The target is a bacterial protein of the YhcH/YjgK/YiaL family. Its binding site combines a patch of β-strands with neighbouring loops, and it was approached with a helical minibinder of 81 residues.

Target sequence: MIVDQLSQWKNYFTNPVWEIIFSELLALNENTPEMEKKIRGDDIILKVFSYTTIDPCDDLAELESHRRYLDIHTSIINAERIDWYPVASLKVIKPYDDAEDVVYYARPQSACAGIVMTPGLFALFGPNDAHMPRLYAAGKREAVKKAVMKIRIDIPFKPRFRNRIKNPIA

Starting binder: MNPFDELDELAHRLFGESDKLTPEEREEVLRKIYEFLREHKDEFGVEDEFFENVPPSMENLDAVYKITVAVLKAYNRKYRR

Predicted starting complex, target first:
Amino acid sequence: MIVDQLSQWKNYFTNPVWEIIFSELLALNENTPEMEKKIRGDDIILKVFSYTTIDPCDDLAELESHRRYLDIHTSIINAERIDWYPVASLKVIKPYDDAEDVVYYARPQSACAGIVMTPGLFALFGPNDAHMPRLYAAGKREAVKKAVMKIRIDIPFKPRFRNRIKNPIA
Amino acid sequence: MNPFDELDELAHRLFGESDKLTPEEREEVLRKIYEFLREHKDEFGVEDEFFENVPPSMENLDAVYKITVAVLKAYNRKYRR
Repeated sequence: MIVDQLSQWKNYFTNPVWEIIFSELLALNENTPEMEKKIRGDDIILKVFSYTTIDPCDDLAELESHRRYLDIHTSIINAERIDWYPVASLKVIKPYDDAEDVVYYARPQSACAGIVMTPGLFALFGPNDAHMPRLYAAGKREAVKKAVMKIRIDIPFKPRFRNRIKNPIA
Repeated sequence: MNPFDELDELAHRLFGESDKLTPEEREEVLRKIYEFLREHKDEFGVEDEFFENVPPSMENLDAVYKITVAVLKAYNRKYRR
């Protein structure tokens, strides 16, 4: 998992493909239409949508992970909380769906981390990062406009890049 | 407004904030939920048997809740993930 400001992405990534990814994310604003855009075929897909945030105990909240794609989440309008867990600590309730690239988990009573996603931040989730988005950040429901970038894990994430990534915060 | 955002709000009013509704308002919200479920039944696989066996009454709120949550989850999984 990586959480930082969109502007700080160069501290983590050196492959030129990341410049394409973050140029798209940095161009997002309140006027960006809700859409699904193939940045690079099925390898890099941008999704922009809105939803109303919900109580962490709401049955609509789902805890998920992916195996073929990385997620980058960023808020465009308003904030949400995304709860994070390492998948090793979780009970699977819906096994891996290859068509949808998703596993669903039973929700523990408390998250390992609660991440308040305000505009200007990004959160990157890999295969070991279970995440539960859509939670309210300020104790009330509000509409959030957000983007999710789906990135095939085998394109930008070869092992050589781990040696160049700085730890952002302890 | 997206129709599924309307269903999400109706569900929140009836199941999340029901203590803020009068009995008449609860019945109205329940009726609106049924109208939505009927209109979209084929898209989300809501069987006609549900409507035949589960009338829109307060004694059936548990069954209505389960089907409404299932519909909202199917939408979110398809379009908002």

All structures and outcomes described here were computed, and remain predictions that no experiment has checked.

On the target, the strands presented Lys47, Phe49, Ser50 and Tyr51. The loops supplied Leu60, acidic residues including Asp59, Glu62 and Glu64, and the basic Arg134 and Arg141. The binder met this surface with its first helix, fourth helix and C-terminal tail. Every mutation below was made in the binder, on the current lead, which was initially the starting design.

## Variant 1

The mutations Y65V, K73S, Y79L and R80K gave a far poorer predicted binder, with no reliable placement on the target. In the fourth helix, Tyr65 had hydrogen-bonded to target Asp59, while Lys73 had bonded to that residue's backbone and lain against Leu60 and Glu62. Valine lacks a hydroxyl and serine lacks lysine's reach, so these losses may have outweighed the conservative change in the tail.

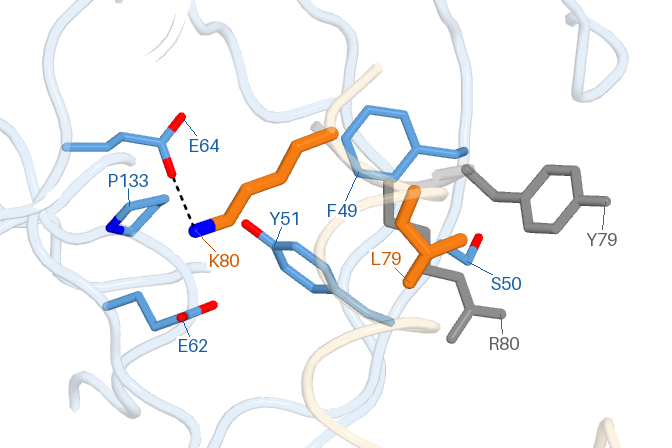
R80K and Y79L near target Phe49, Ser50 and Tyr51, with old side chains in gray, new ones in orange and target residues in blue. These views use one predicted model apiece and draw its polar contacts as dashes; some don't hold up in repeat predictions, and the text doesn't count them.

## Variant 2

L7V, G16M, V69T and N76I produced a better predicted binder, which became the current lead. Positions 7 and 16 stayed clear of the target, and Thr69, like valine, only grazed target Asp59 and Leu60. Ile76 brushed Tyr51 as well as Arg134. In the tail, Arg81 gained a salt bridge to target Glu64, while Arg80 stopped packing against Tyr51. Replacing glycine may have steadied the first helix, but no single mutation could be credited.

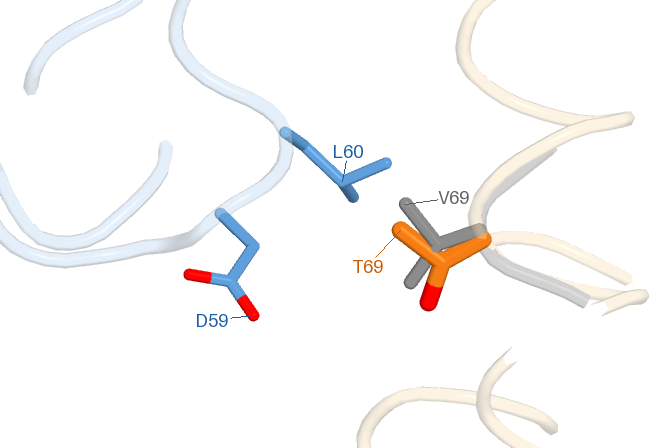
V69T beside target Asp59 and Leu60.

## Variant 3

With E9D, I76Y, R77M and R81W, the design became a far poorer predicted binder and had no dependable pose. Binder Glu9, Arg77 and Arg81 had formed salt bridges with target Arg141, Glu62 and Glu64, respectively. Shortening the acid and neutralizing both arginines probably weakened charge pairing across the site.

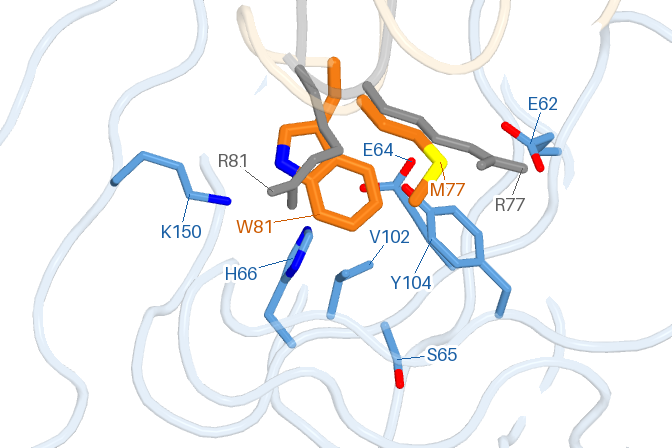
R81W and R77M, overlaid on the earlier pose, near target Glu62, Glu64, Val102 and Tyr104.

## Variant 4

D19P, K32Q, I33L and T69V made a poorer predicted binder. The restored Val69 packed against target Leu60, which threonine had only skimmed, and the other positions lay away from the interface. The contacts did not explain the decline, although proline, which cannot donate a backbone hydrogen bond, may have disturbed the first helix.

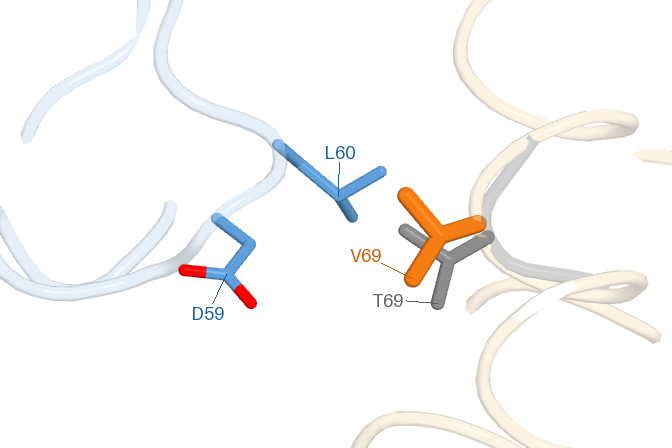
T69V next to target Asp59 and Leu60.

## Variant 5

Combining D8N, T69V, L72S and K73R yielded a far poorer predicted binder that could not be placed with confidence. Asparagine removed the charge that paired Asp8 with target Arg134, and serine removed the hydrophobic side chain that Leu72 had set against target Leu60. Either loss could have mattered, as could the bulkier charged group at position 73.

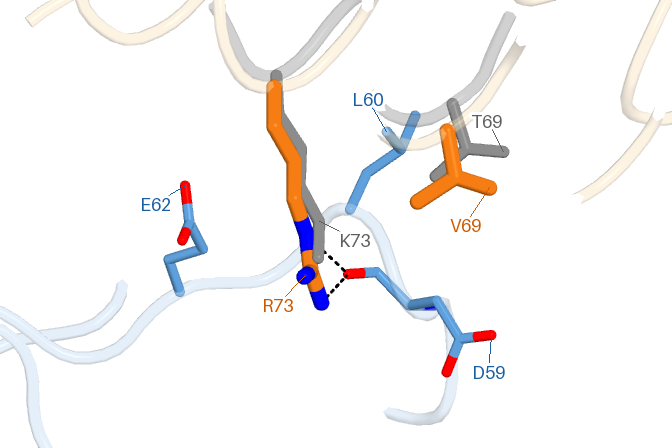
K73R and T69V with target Asp59, Leu60 and Glu62.

## Variant 6

The variant carrying L14V, V29I and Y79N was a far poorer predicted binder, again without a reliable pose. None of these residues had touched the target consistently in the current lead, so the contacts offered no explanation. Valine and asparagine favor helices less than the residues they replaced, which suggested an effect on the binder's own structure.

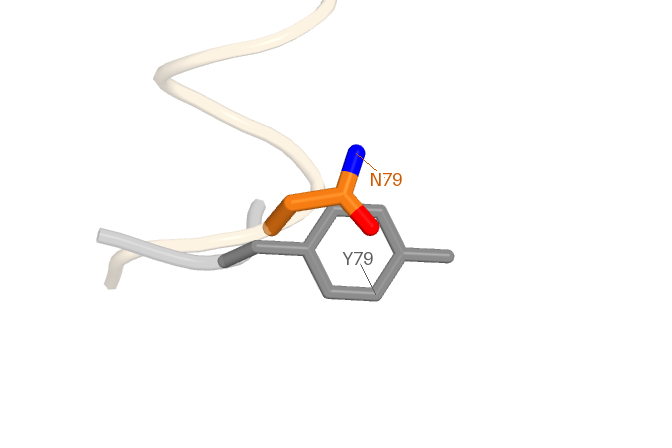
Y79N, with no target residue near enough to be drawn.

## Variant 7

D5N, D8V, K73R and I76L resulted in a far poorer predicted binder. Asn5 gained a hydrogen bond to the target's Ser50 backbone, and Leu76 packed against Leu60 and Arg134. However, Val8 could not replace aspartate's salt bridge to Arg134, and Arg73 kept its bond to the Asp59 backbone but left Leu60. The tail also lost its links from Arg80 to Ser50 and from Arg81 to Glu64. The new contacts apparently failed to compensate.

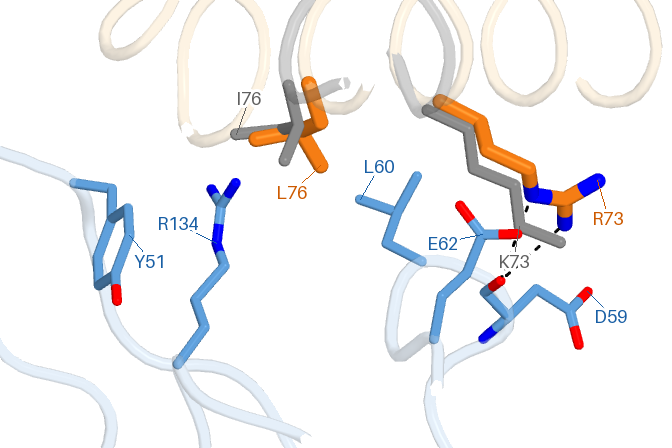
K73R and I76L among target Tyr51, Asp59, Leu60, Glu62 and Arg134.

## Variant 8

After I76N, R77T, R80E and R81T, the design was a far poorer predicted binder with no credible placement. Three arginines disappeared from the binder's C-terminal end and an acid took the place of one. This broke the charge pairing with target Glu62 and Glu64, and may have added repulsion.

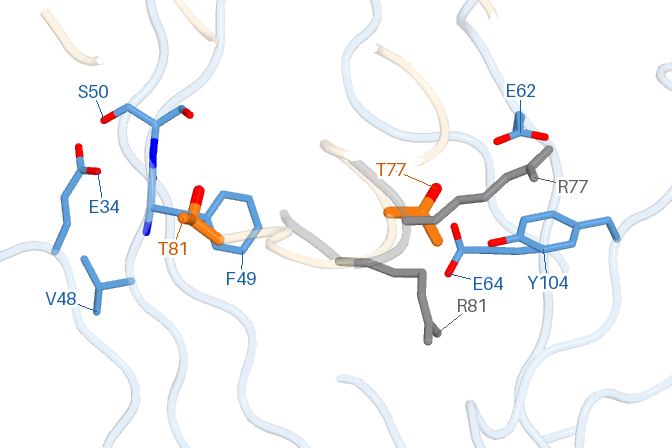
R81T and R77T, laid onto the earlier pose, near target Phe49, Glu62, Glu64 and Tyr104.

## Variant 9

D5N, K73L, I76L and R80Q led to a far poorer predicted binder, for which the pose was uncertain. Leucine could supply hydrophobic surface at position 73, but not the amine with which Lys73 had bonded to the target's Asp59 backbone. Together with R80Q, it also reduced the positive charge facing the acidic loop, a plausible contributor.

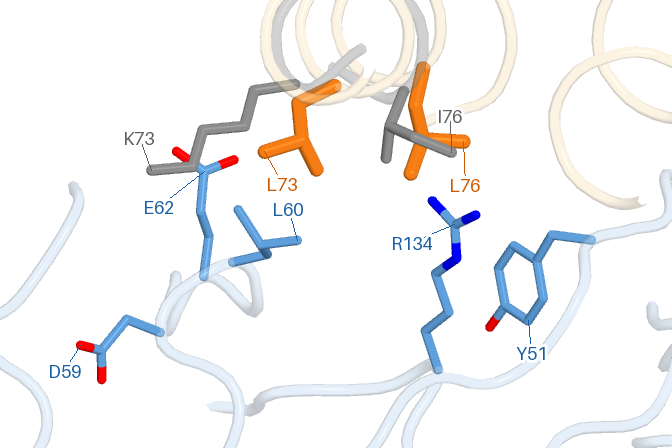
K73L and I76L near target Asp59, Leu60, Glu62 and Arg134.

## Variant 10

A far poorer predicted binder emerged from D19G, K32Q and F36L. None of these positions held a lasting target contact before or after mutation, yet binder Glu9 lost its salt bridge to target Arg141. A flexible glycine in the first helix, or a smaller hydrophobic residue in the second, may have shifted the interface indirectly.

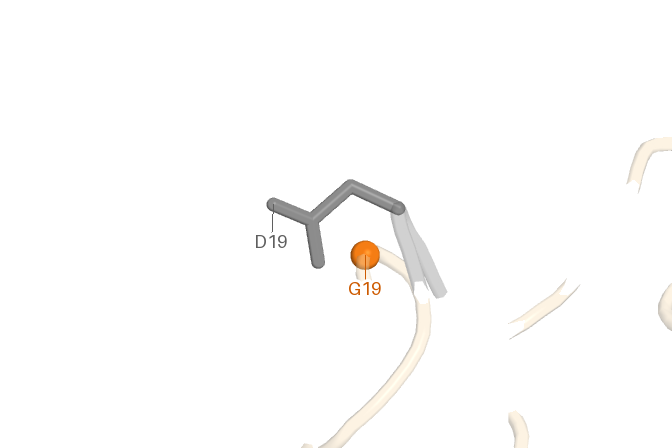
D19G, with the old binder laid onto the new pose and no target residue within drawing distance.

## Variant 11

D8E, E9D, K73I and R80Y left a far poorer predicted binder without a well-defined pose. Exchanging the two acids preserved their charge but altered their reach toward target Arg134 and Arg141. Isoleucine also removed Lys73's hydrogen-bond donor, and tyrosine removed the charge at position 80, so the effect of acid length could not be separated.

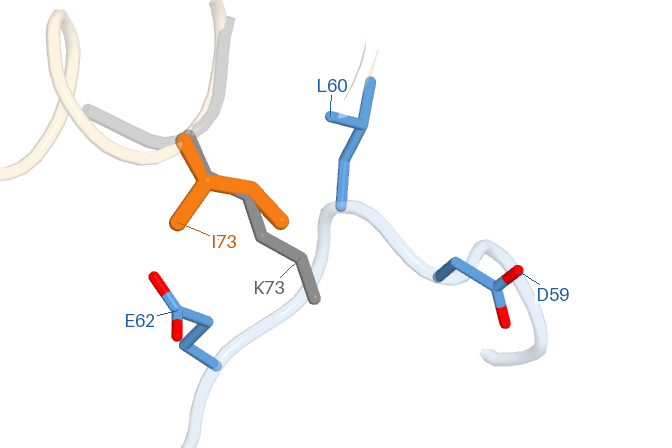
K73I, superimposed on the earlier pose, beside target Asp59, Leu60 and Glu62.

## Variant 12

The set H12S, Y65H, T69F and I76F was a far poorer predicted binder. Ser12 still hydrogen-bonded to target Arg141 but lacked the packing of the histidine ring, and His65 lost tyrosine's bond to Asp59. Phe69 and Phe76 settled against target Leu60 and Arg134, respectively. As in variant 7, added hydrophobic contact did not appear to offset the losses.

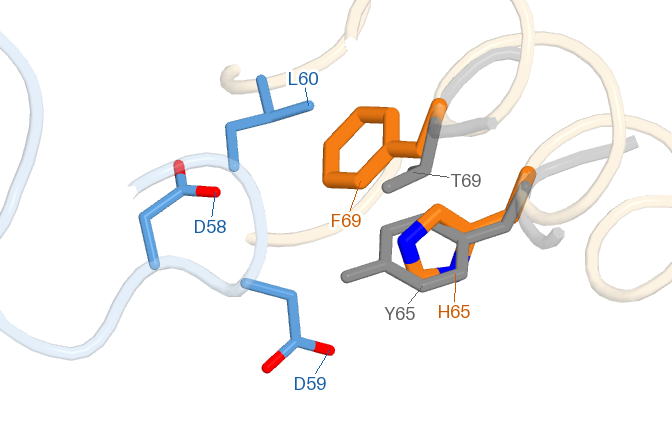
T69F and Y65H near target Asp58, Asp59 and Leu60.

## Variant 13

V7L, E47L and I76N gave a poorer predicted binder. Binder positions 7 and 47 remained off the interface, and Asn76 grazed target Arg134 but no longer Tyr51. Tyr65 and Arg80 regained packing against Asp59 and Tyr51, so the contacts did not account for the result. Two mutations reversed changes from variant 2, hinting that Val7 or Ile76 had helped, although E47L clouded the comparison.

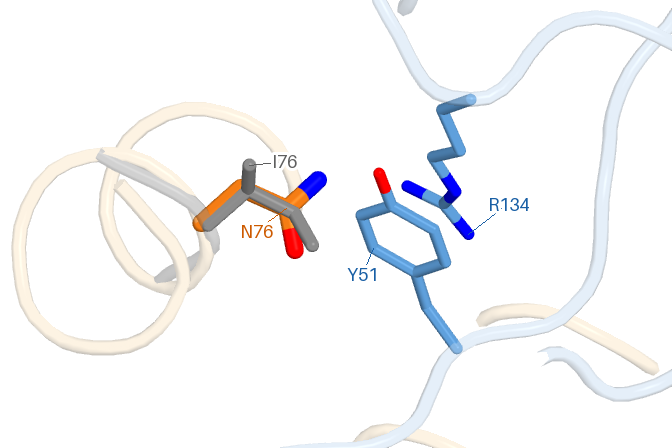
I76N beside target Tyr51 and Arg134.

## Variant 14

Introducing D8Y, E9Y, I76R and R77L created a far poorer predicted binder with no trustworthy pose. The tyrosines eliminated the salt bridges to target Arg134 and Arg141, and leucine eliminated the one to Glu62. Arg76 also brought a positive charge to a position near target Arg134, probably compounding the mismatch.

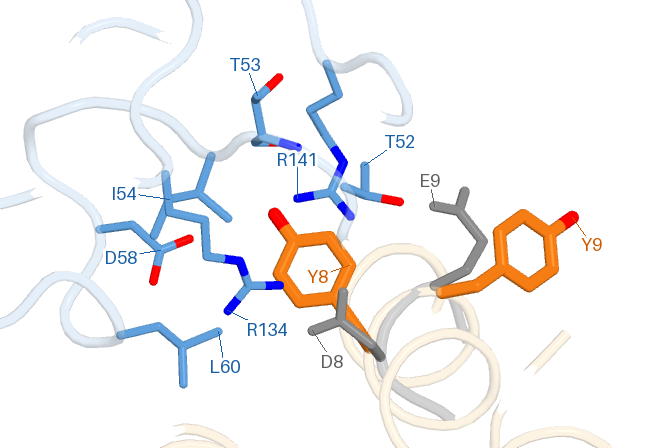
D8Y and E9Y, overlaid on the earlier pose, near target Thr52, Arg134 and Arg141.

## Variant 15

Y65W, I76V and R80Q amounted to a far poorer predicted binder. Trp65 made only glancing contact with target Asp59, where tyrosine had formed a hydrogen bond. Gln80 retained the contacts with Phe49 and the Ser50 backbone and added packing against Tyr51. Val76 brushed only Arg134, and binder Arg81 stopped packing against Glu64. The missing hydroxyl at 65 and the missing charge at 80 were both plausible causes.

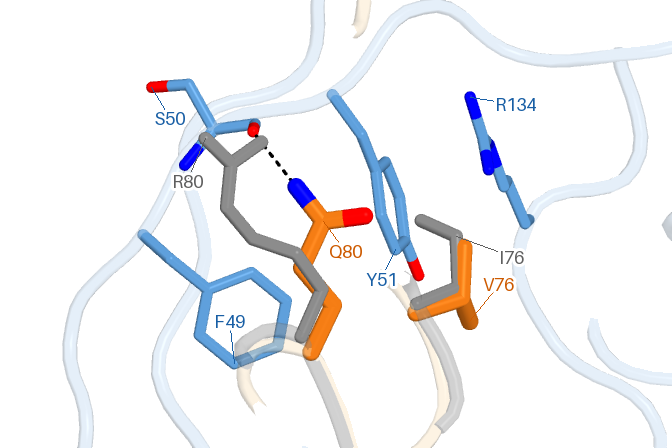
R80Q and I76V with target Phe49, Ser50, Tyr51 and Arg134.

## Variant 16

A70E, I76V and R80K gave a better predicted binder and were carried forward. Lys80 lay against target Phe49 and Tyr51 and hydrogen-bonded to the Ser50 backbone, while Glu70, like alanine, made no persistent target contact. Val76 again grazed Arg134, and Arg81 again lost its packing against Glu64.

These contacts resembled those of variant 15, so Val76 alone was unlikely to explain that decline. Keeping Tyr65, keeping a positive charge at 80 or adding Glu70 could each have made the difference. The result also showed that R80K, present in variant 1, could be tolerated.

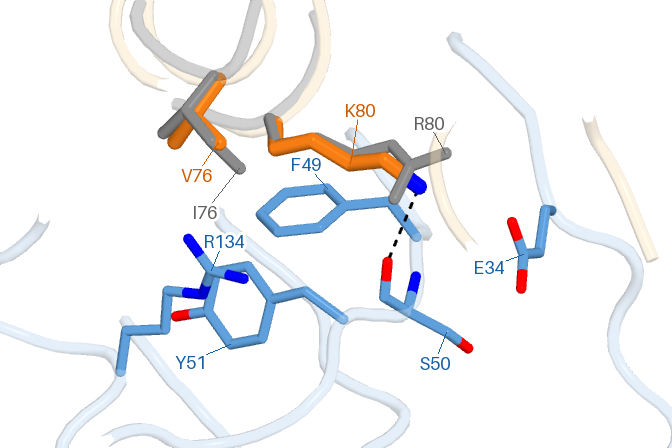
R80K and I76V near target Glu34, Phe49, Ser50, Tyr51 and Arg134.

## The final design

Variant 16 was the best overall, a far better predicted binder than the start, with a confidently modelled interface. It carried L7V, G16M, V69T, A70E, N76V and R80K.

Final binder: MNPFDEVDELAHRLFMESDKLTPEEREEVLRKIYEFLREHKDEFGVEDEFFENVPPSMENLDAVYKITTEVLKAYVRKYKR

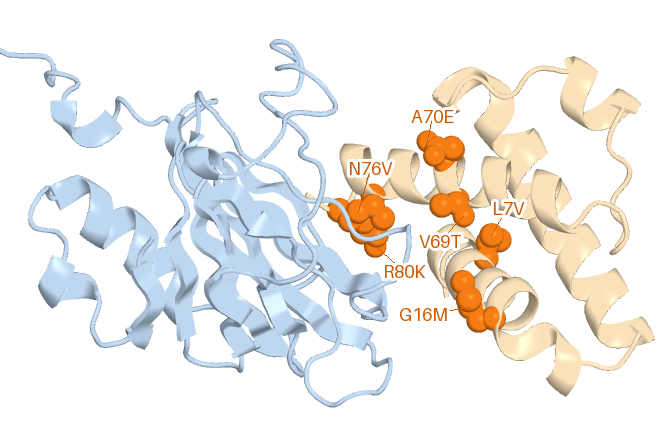
The final complex, with the target in pale blue, the binder in pale orange and side chains that differ from the start as orange spheres.

Because mutations were always combined, the preferences at individual positions remained inferences. The predictions favored complementary charge on both sides of the site. On the first helix, this meant Asp8 and Glu9 facing target Arg134 and Arg141, with His12 packed against the latter. On the fourth, it meant Tyr65 donating a hydrogen bond to target Asp59, the long Lys73 lying along Leu60 and Glu62, and Arg77 pairing with Glu62 while resting against Tyr104.

In the tail, the predictions favored a long, basic side chain at 80, able to cover target Phe49 and Tyr51 and reach the Ser50 backbone. Arg81 was retained with its backbone bonded to target Lys47, although its final position near Lys150 was not an ideal charge match. At the margins, modest β-branched residues suited positions 69 and 76.

The predictions argued against removing the paired charges, replacing Tyr65 or Lys73, or trading polar contacts for hydrophobic bulk. They also disfavored changes likely to unsettle the binder's helices, even away from the target.